Side-chain substitutions in a minibinder for a TraR/DksA family regulator

The target was a TraR/DksA family transcriptional regulator from the Patescibacteria group, possibly a single domain of it.

Target sequence: MAIPKDKLAELKETLLQEKERIQKNIKVLSKNMDFGDSPGMNNEEADESEETANELATIETLKDRVDNIDSALEKMAAGTYGVCDNCKGDIELELLEANPESAVCKKCKD

Starting binder sequence: SSADDVKEFKEIIADFEEQIKQKQAMIDKIEKSGSDDETAKIIKKFLQDDIKELQAAIDVLEKMIKARQSS

Predicted structure:
Amino acid sequence: MAIPKDKLAELKETLLQEKERIQKNIKVLSKNMDFGDSPGMNNEEADESEETANELATIETLKDRVDNIDSALEKMAAGTYGVCDNCKGDIELELLEANPESAVCKKCKD
Amino acid sequence: SSADDVKEFKEIIADFEEQIKQKQAMIDKIEKSGSDDETAKIIKKFLQDDIKELQAAIDVLEKMIKARQSS
Repeated sequence: MAIPKDKLAELKETLLQEKERIQKNIKVLSKNMDFGDSPGMNNEEADESEETANELATIETLKDRVDNIDSALEKMAAGTYGVCDNCKGDIELELLEANPESAVCKKCKD
Repeated sequence: SSADDVKEFKEIIADFEEQIKQKQAMIDKIEKSGSDDETAKIIKKFLQDDIKELQAAIDVLEKMIKARQSS
């Protein structure tokens, strides 16, 4: 199914705004966990506590979202946005409206 | 500074809380429409999982704030 041109522009704007918000949050969180260019600064103090692990997992979740957004934007540039990565069928527009970075259709997601 | 860090963390929490509010509003709209087809169920589950993940991230940020205010 072809996505209407106006709808595609709306989804792209949403992705760009979300990417900017997420990158800002990553920057703040990474600054507070910055191991820096000082090789010994946090190696022995990098603790294996549940709190540190949860902080790192939060940052990784945000980075994964940026990767997904970048993939969706690349598909928009290539003309393949809305094609399921798994079955190559159309991703439902309602699913894309709820989550513009979706890479698989409802059948492949289920 | 510690105070600047806390302010930045609270801004991220506010951002995540706004996202939760928007995702909950989408869930509410689906439930109010009475739509119970397969697509609606998948979208609702996705939104619920997103909300859970955002709540977990908020819990992490709140602990980071508390640690900085306890010293």

All structures and outcomes here were predicted by computation, and none was measured experimentally.

1. The first candidate, L61V, shortened a leucine on the binder's second helix that only grazed target Leu29. For this variant, predicted affinity improved, and it became the working design. Val61 also just grazed Leu29, while binder Arg68 gained packing against target Asn32. The smaller side chain may have let the helix settle differently.

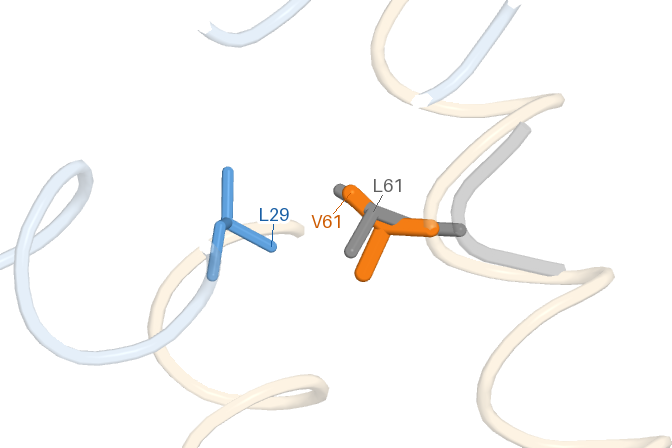
L61V beside target Leu29, with the old side chain gray, the new one orange and target residues blue. In every panel, a dashed line is a polar contact in that particular model; the text goes by what most predictions agree on, which may be fewer bonds.

2. I12V/R68K changed Ile12, which lay on the binder's first helix against target Asn25, Val28 and Leu29, and binder Arg68, which hydrogen-bonded to target Asn32. Binding after these substitutions was predicted to improve, and both were carried forward. Val12 kept the same partners, while Lys68 only brushed Asn32. That hydrogen bond thus seemed dispensable, but the contacts did not explain the gain.

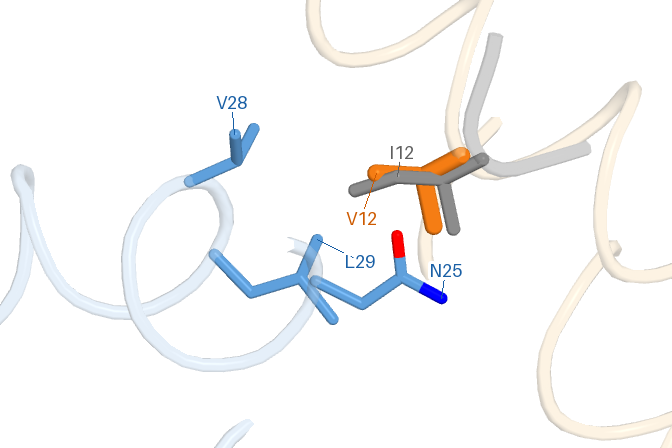
I12V with target Asn25, Val28 and Leu29.

3. T39L replaced a second-helix threonine that rested on target Glu94 and hydrogen-bonded to target Lys106. When it entered the working design, modelled binding held steady, and it was not kept. Leu39 lay against target Glu92, Glu94 and Lys106, so broader packing may have offset the lost hydrogen bond.

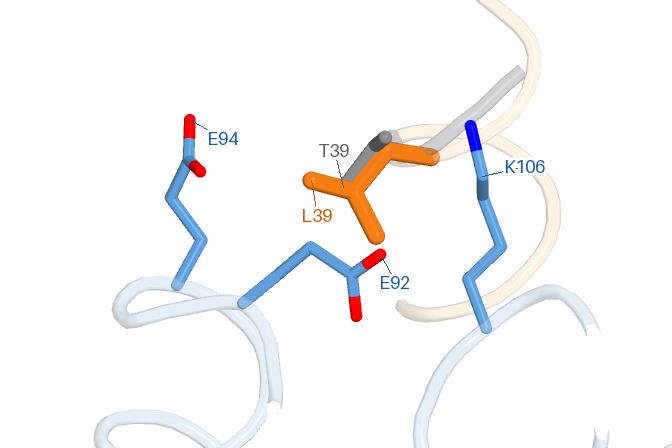
T39L with target Glu92, Glu94 and Lys106.

4. I43Q/E53L altered two residues of the binder's second helix: Ile43, seated on target Glu94 and Leu95, and Glu53, which touched target Thr61. This variant was expected to bind far less avidly than the working design. Gln43 hydrogen-bonded to the Glu94 backbone but left Leu95, Leu53 found no lasting partner, and binder Val12 lost target Leu29. Losing hydrophobic contact plausibly hurt, though neither substitution was tested alone.

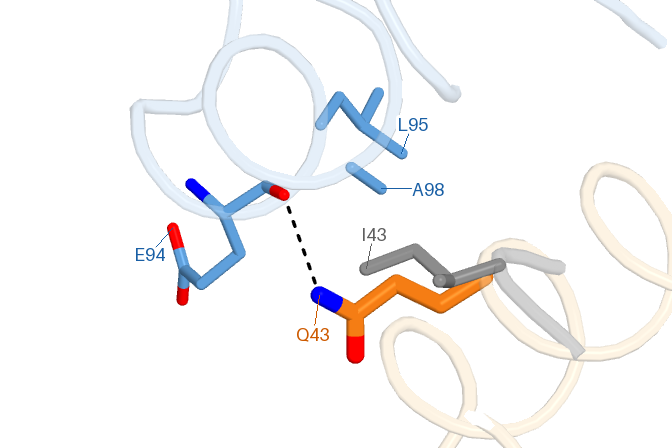
I43Q with target Glu94, Leu95 and Ala98.

5. M26F/K68I replaced binder Met26, on the first helix, and Lys68, which skimmed target Ala98 and Asn32 respectively. All told, the variant was predicted to bind about the same and was set aside. Phe26 settled against target Glu97 and Ala98, while Ile68 made no stable contact. Either both changes mattered little or they cancelled.

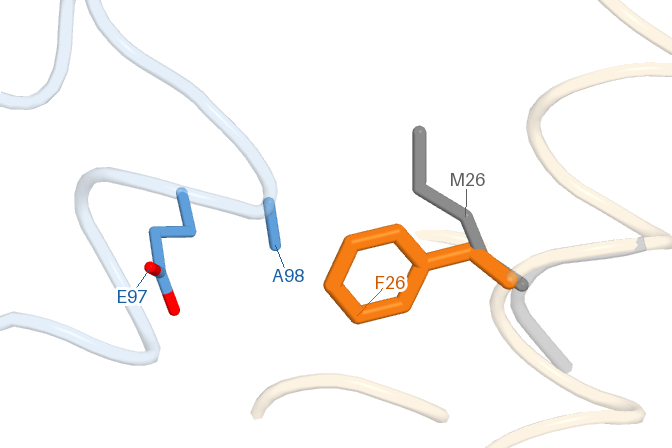
M26F with target Glu97 and Ala98.

6. Q19P/M26Y changed binder Gln19, lightly touching target Glu18, Arg21 and Arg65, along with the methionine near target Ala98. When the pair was introduced, computed binding weakened. Pro19 had no consistent partner, Tyr26 merely grazed target Glu94, and binder Asp15 gained packing against target Arg21 but lost its hydrogen bond to target Asn25. Proline cannot donate a backbone hydrogen bond, so it may have distorted the first helix.

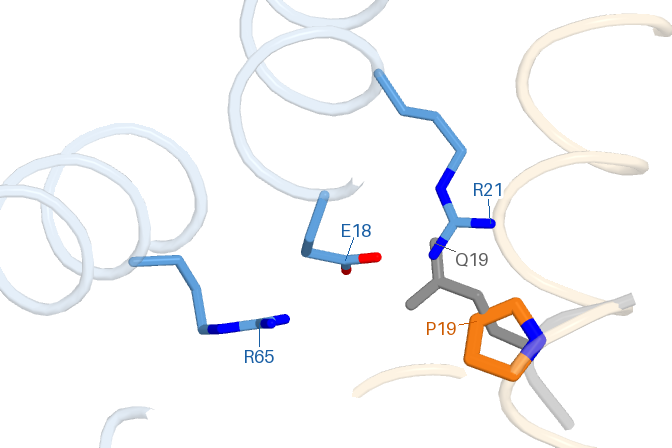
Q19P with target Glu18, Arg21 and Arg65.

7. E8V/F16L altered the binder's first helix, where Glu8 touched target Val28 and formed a salt bridge with target Lys31, and Phe16 rested on target Leu62. For this variant, predicted affinity declined sharply. Val8 kept Val28 but lost the bridge, and Leu16 no longer reached Leu62, only brushing target Asn25. Either loss could have outweighed the packing gained elsewhere, at target Ala98, Lys106 and Lys109.

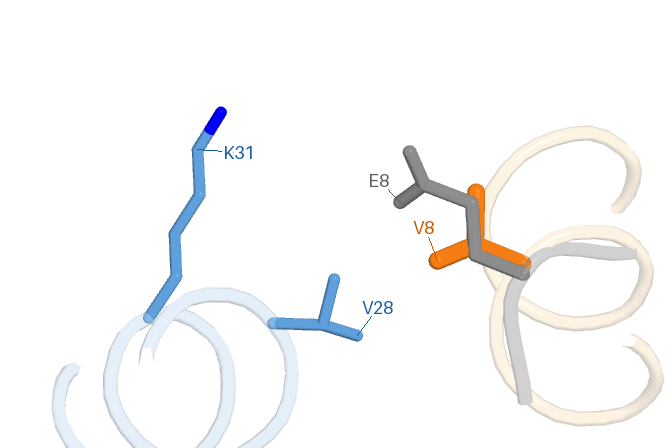
E8V with target Val28 and Lys31.

8. F9Y/T39I changed binder Phe9, nestled against target Val28 and Leu29, and binder Thr39, beside target Glu94 and Lys106. Binding afterward was essentially unchanged in the prediction, so the working design stood. Tyr9 added a hydrogen bond to target Asn32, while Ile39 traded its own for packing along target Glu92, Glu94, Leu95 and Lys106. The extra contacts apparently brought no net benefit.

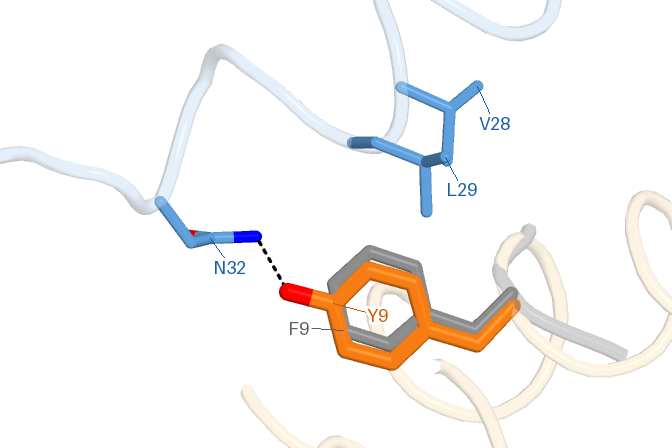
F9Y, from the paired substitution, with target Val28, Leu29 and Asn32.

9. F9Y alone added a hydroxyl to the binder ring lying on target Val28 and Leu29. With it in place, modelled binding held steady, and it was not adopted. Tyr9 kept both contacts, this time without bonding to target Asn32, suggesting that the ring did the useful work.

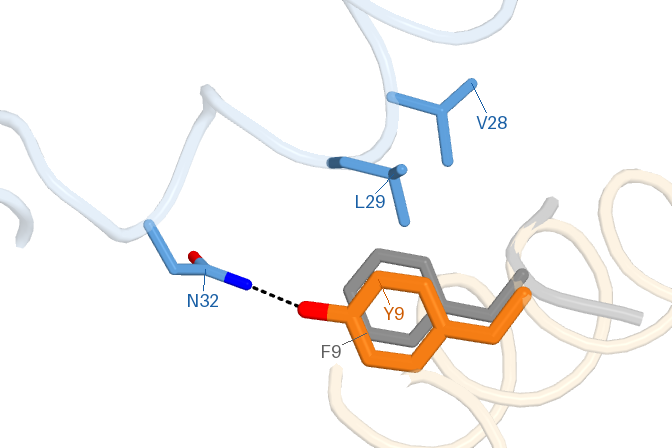
F9Y with target Val28, Leu29 and Asn32.

10. A57Q lengthened a second-helix alanine that scarcely reached target Thr58. The variant was expected to bind about as well as the working design, which was retained. Gln57 did pack against Thr58, but the cost of ordering a flexible polar side chain may have absorbed any gain.

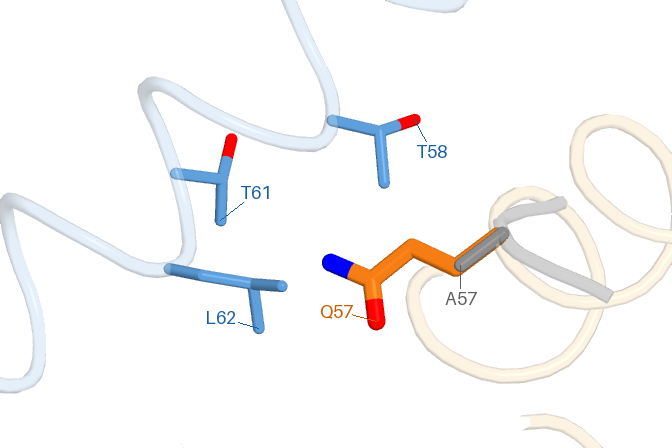
A57Q with target Thr58, Thr61 and Leu62.

11. V60F enlarged a second-helix valine that sat against target Asn54 and Glu55. Overall, this candidate was predicted to bind much more weakly. Phe60 retained only Asn54, and binder Val12 lost its packing with target Leu29. The ring was probably too bulky, shifting the binder enough to disturb its other helix.

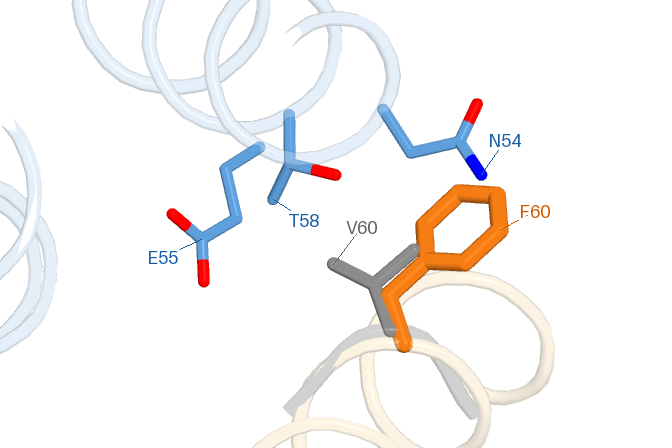
V60F with target Asn54, Glu55 and Thr58.

12. D5Q/F46T replaced binder Asp5, salt-bridged to target Lys31, and binder Phe46, which leaned on target Asn99. Introducing them left computed binding essentially unchanged, and neither was kept. Gln5 just reached target Asn32, Thr46 skimmed target Asn99 and Lys109, and binder Ile42 gained packing against Lys109. Neither original contact appeared essential, perhaps partly because binder Glu8 still paired with Lys31.

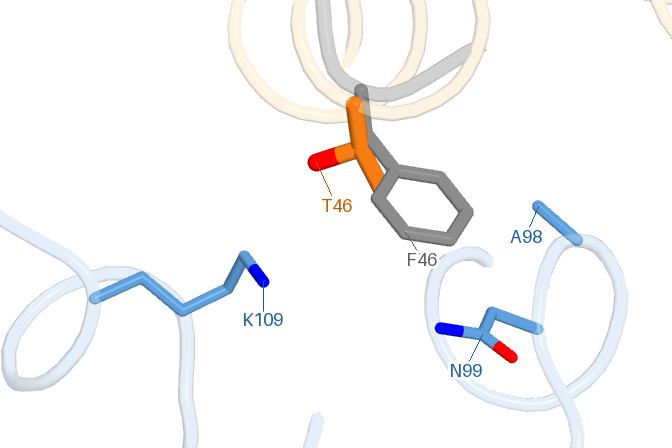
F46T with target Ala98, Asn99 and Lys109.

13. E8Y/A57V changed the binder glutamate that engaged target Val28 and Lys31, and the alanine near target Thr58. For this variant, predicted affinity fell steeply. The binder could not be placed reliably, so no new contacts could be read. Loss of the salt bridge was one possible cause, and crowding by either larger side chain another.

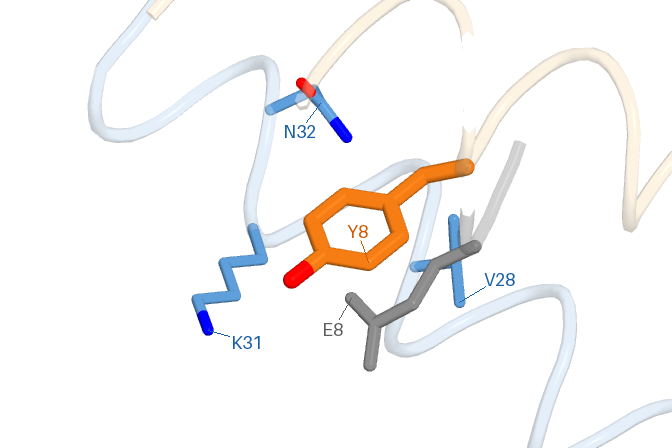
E8Y with target Val28, Lys31 and Asn32.

14. E8D/I42A shortened that same glutamate and binder Ile42, which lay on the second helix against target Lys106. Predicted binding after the change was about the same, and the working design stayed. Asp8 preserved both the contact with target Val28 and the bridge to target Lys31, suggesting that charge mattered more than length. Ala42 hardly reached Lys106, but new packing of binder Met26 and Thr39 against target Ala98 and Glu92 may have compensated.

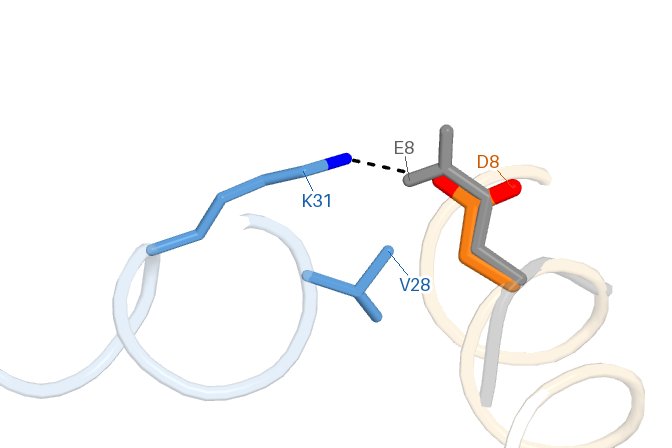
E8D with target Val28 and Lys31.

15. I43K put a positive charge where the binder's isoleucine met target Glu94 and Leu95. When it entered the working design, modelled binding declined greatly. Lys43 left both partners for target Ala98 and formed no salt bridge with Glu94. Like the earlier glutamine, it gave up Leu95, which pointed to a need for a hydrophobic side chain here.

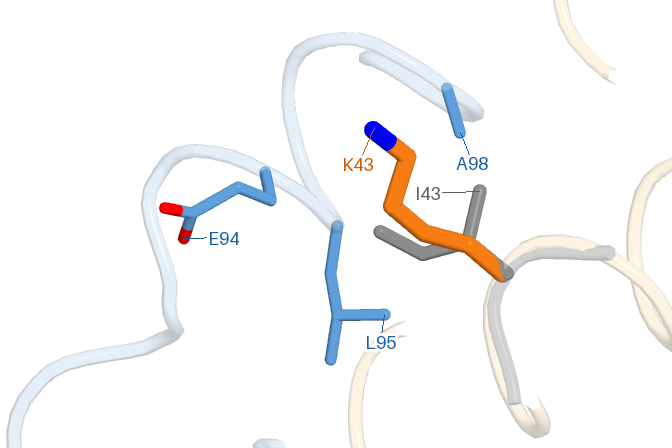
I43K with target Glu94, Leu95 and Ala98.

16. Q19R/V60S replaced binder Gln19, near target Glu18, Arg21 and Arg65, and binder Val60, against target Asn54 and Glu55. The variant was expected to bind less avidly than the working design. Arg19 formed a salt bridge with target Glu18, and Ser60 hydrogen-bonded to target Thr58 but surrendered the valine's packing. The new polar bonds may have been too little to repay that loss.

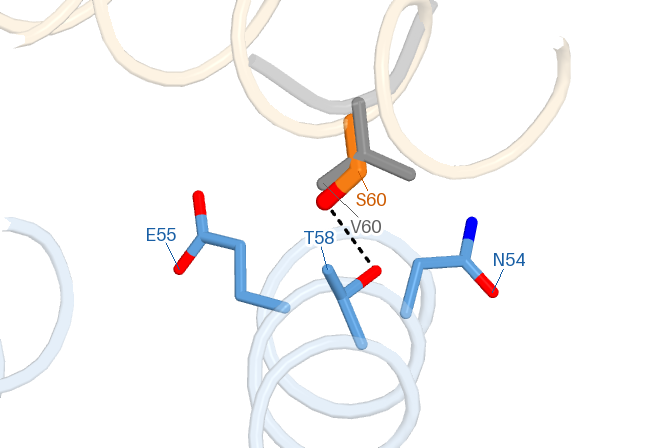
V60S with target Asn54, Glu55 and Thr58.

17. E18R/I42F changed the binder's own Glu18, a first-helix residue with no regular target partner, and binder Ile42, against target Lys106. All told, the variant was predicted to bind more strongly, and it became the working design. Arg18 formed a salt bridge with target Glu18 and packed against target Arg21 despite their like charges, while Phe42 spread across target Leu95, Lys106 and Lys109. Binder Gln19 gained a hydrogen bond to target Arg65, and binder Asp15 and Met26 packed against target Arg21 and Ala98. Charge pairing and wider nonpolar coverage could each have helped, but their effects were not separated.

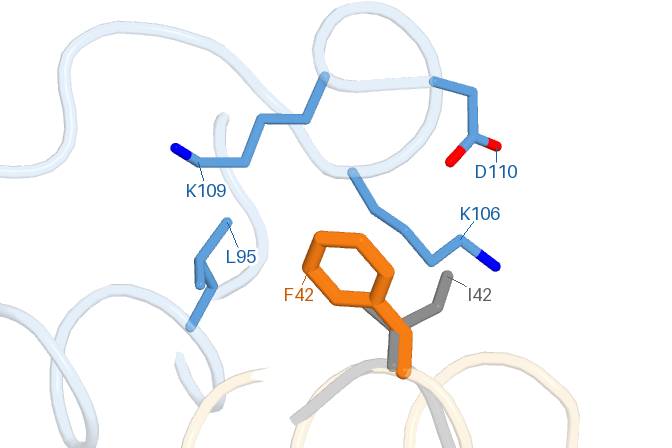
I42F with target Leu95, Lys106, Lys109 and Asp110.

The best design overall carried I12V/E18R/I42F/L61V/R68K and was predicted to bind far better than the starting binder.

Final binder sequence: SSADDVKEFKEVIADFERQIKQKQAMIDKIEKSGSDDETAKFIKKFLQDDIKELQAAIDVVEKMIKAKQSS

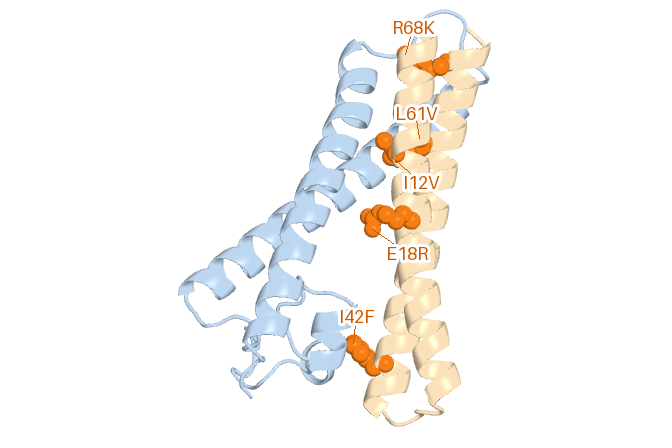
The final complex, with the target pale blue, the binder pale orange and side chains that differ from the start as orange spheres.

On the binder's first helix, the predictions favored an aromatic ring at 9 and a compact hydrophobic residue at 12 over target Val28 and Leu29. They also favored an acid at 8 for target Lys31, phenylalanine at 16 for target Leu62 and arginine at 18 for target Glu18, although the evidence at 8, 12, 16 and 18 came from paired substitutions.

On the second helix, they most clearly favored hydrophobic Ile43 against target Glu94 and Leu95, and modestly sized Val60 against target Asn54 and Glu55. Valine was preferred to leucine at binder position 61, and the best design placed a ring at 42 across target Leu95, Lys106 and Lys109. Binder positions 5, 26, 39, 46 and 68 tolerated some variation. The predictions argued against polar or charged residues at 43, a bulky ring at 60 and, less directly, serine at 60, proline within the first helix and loss of the negative charge at 8.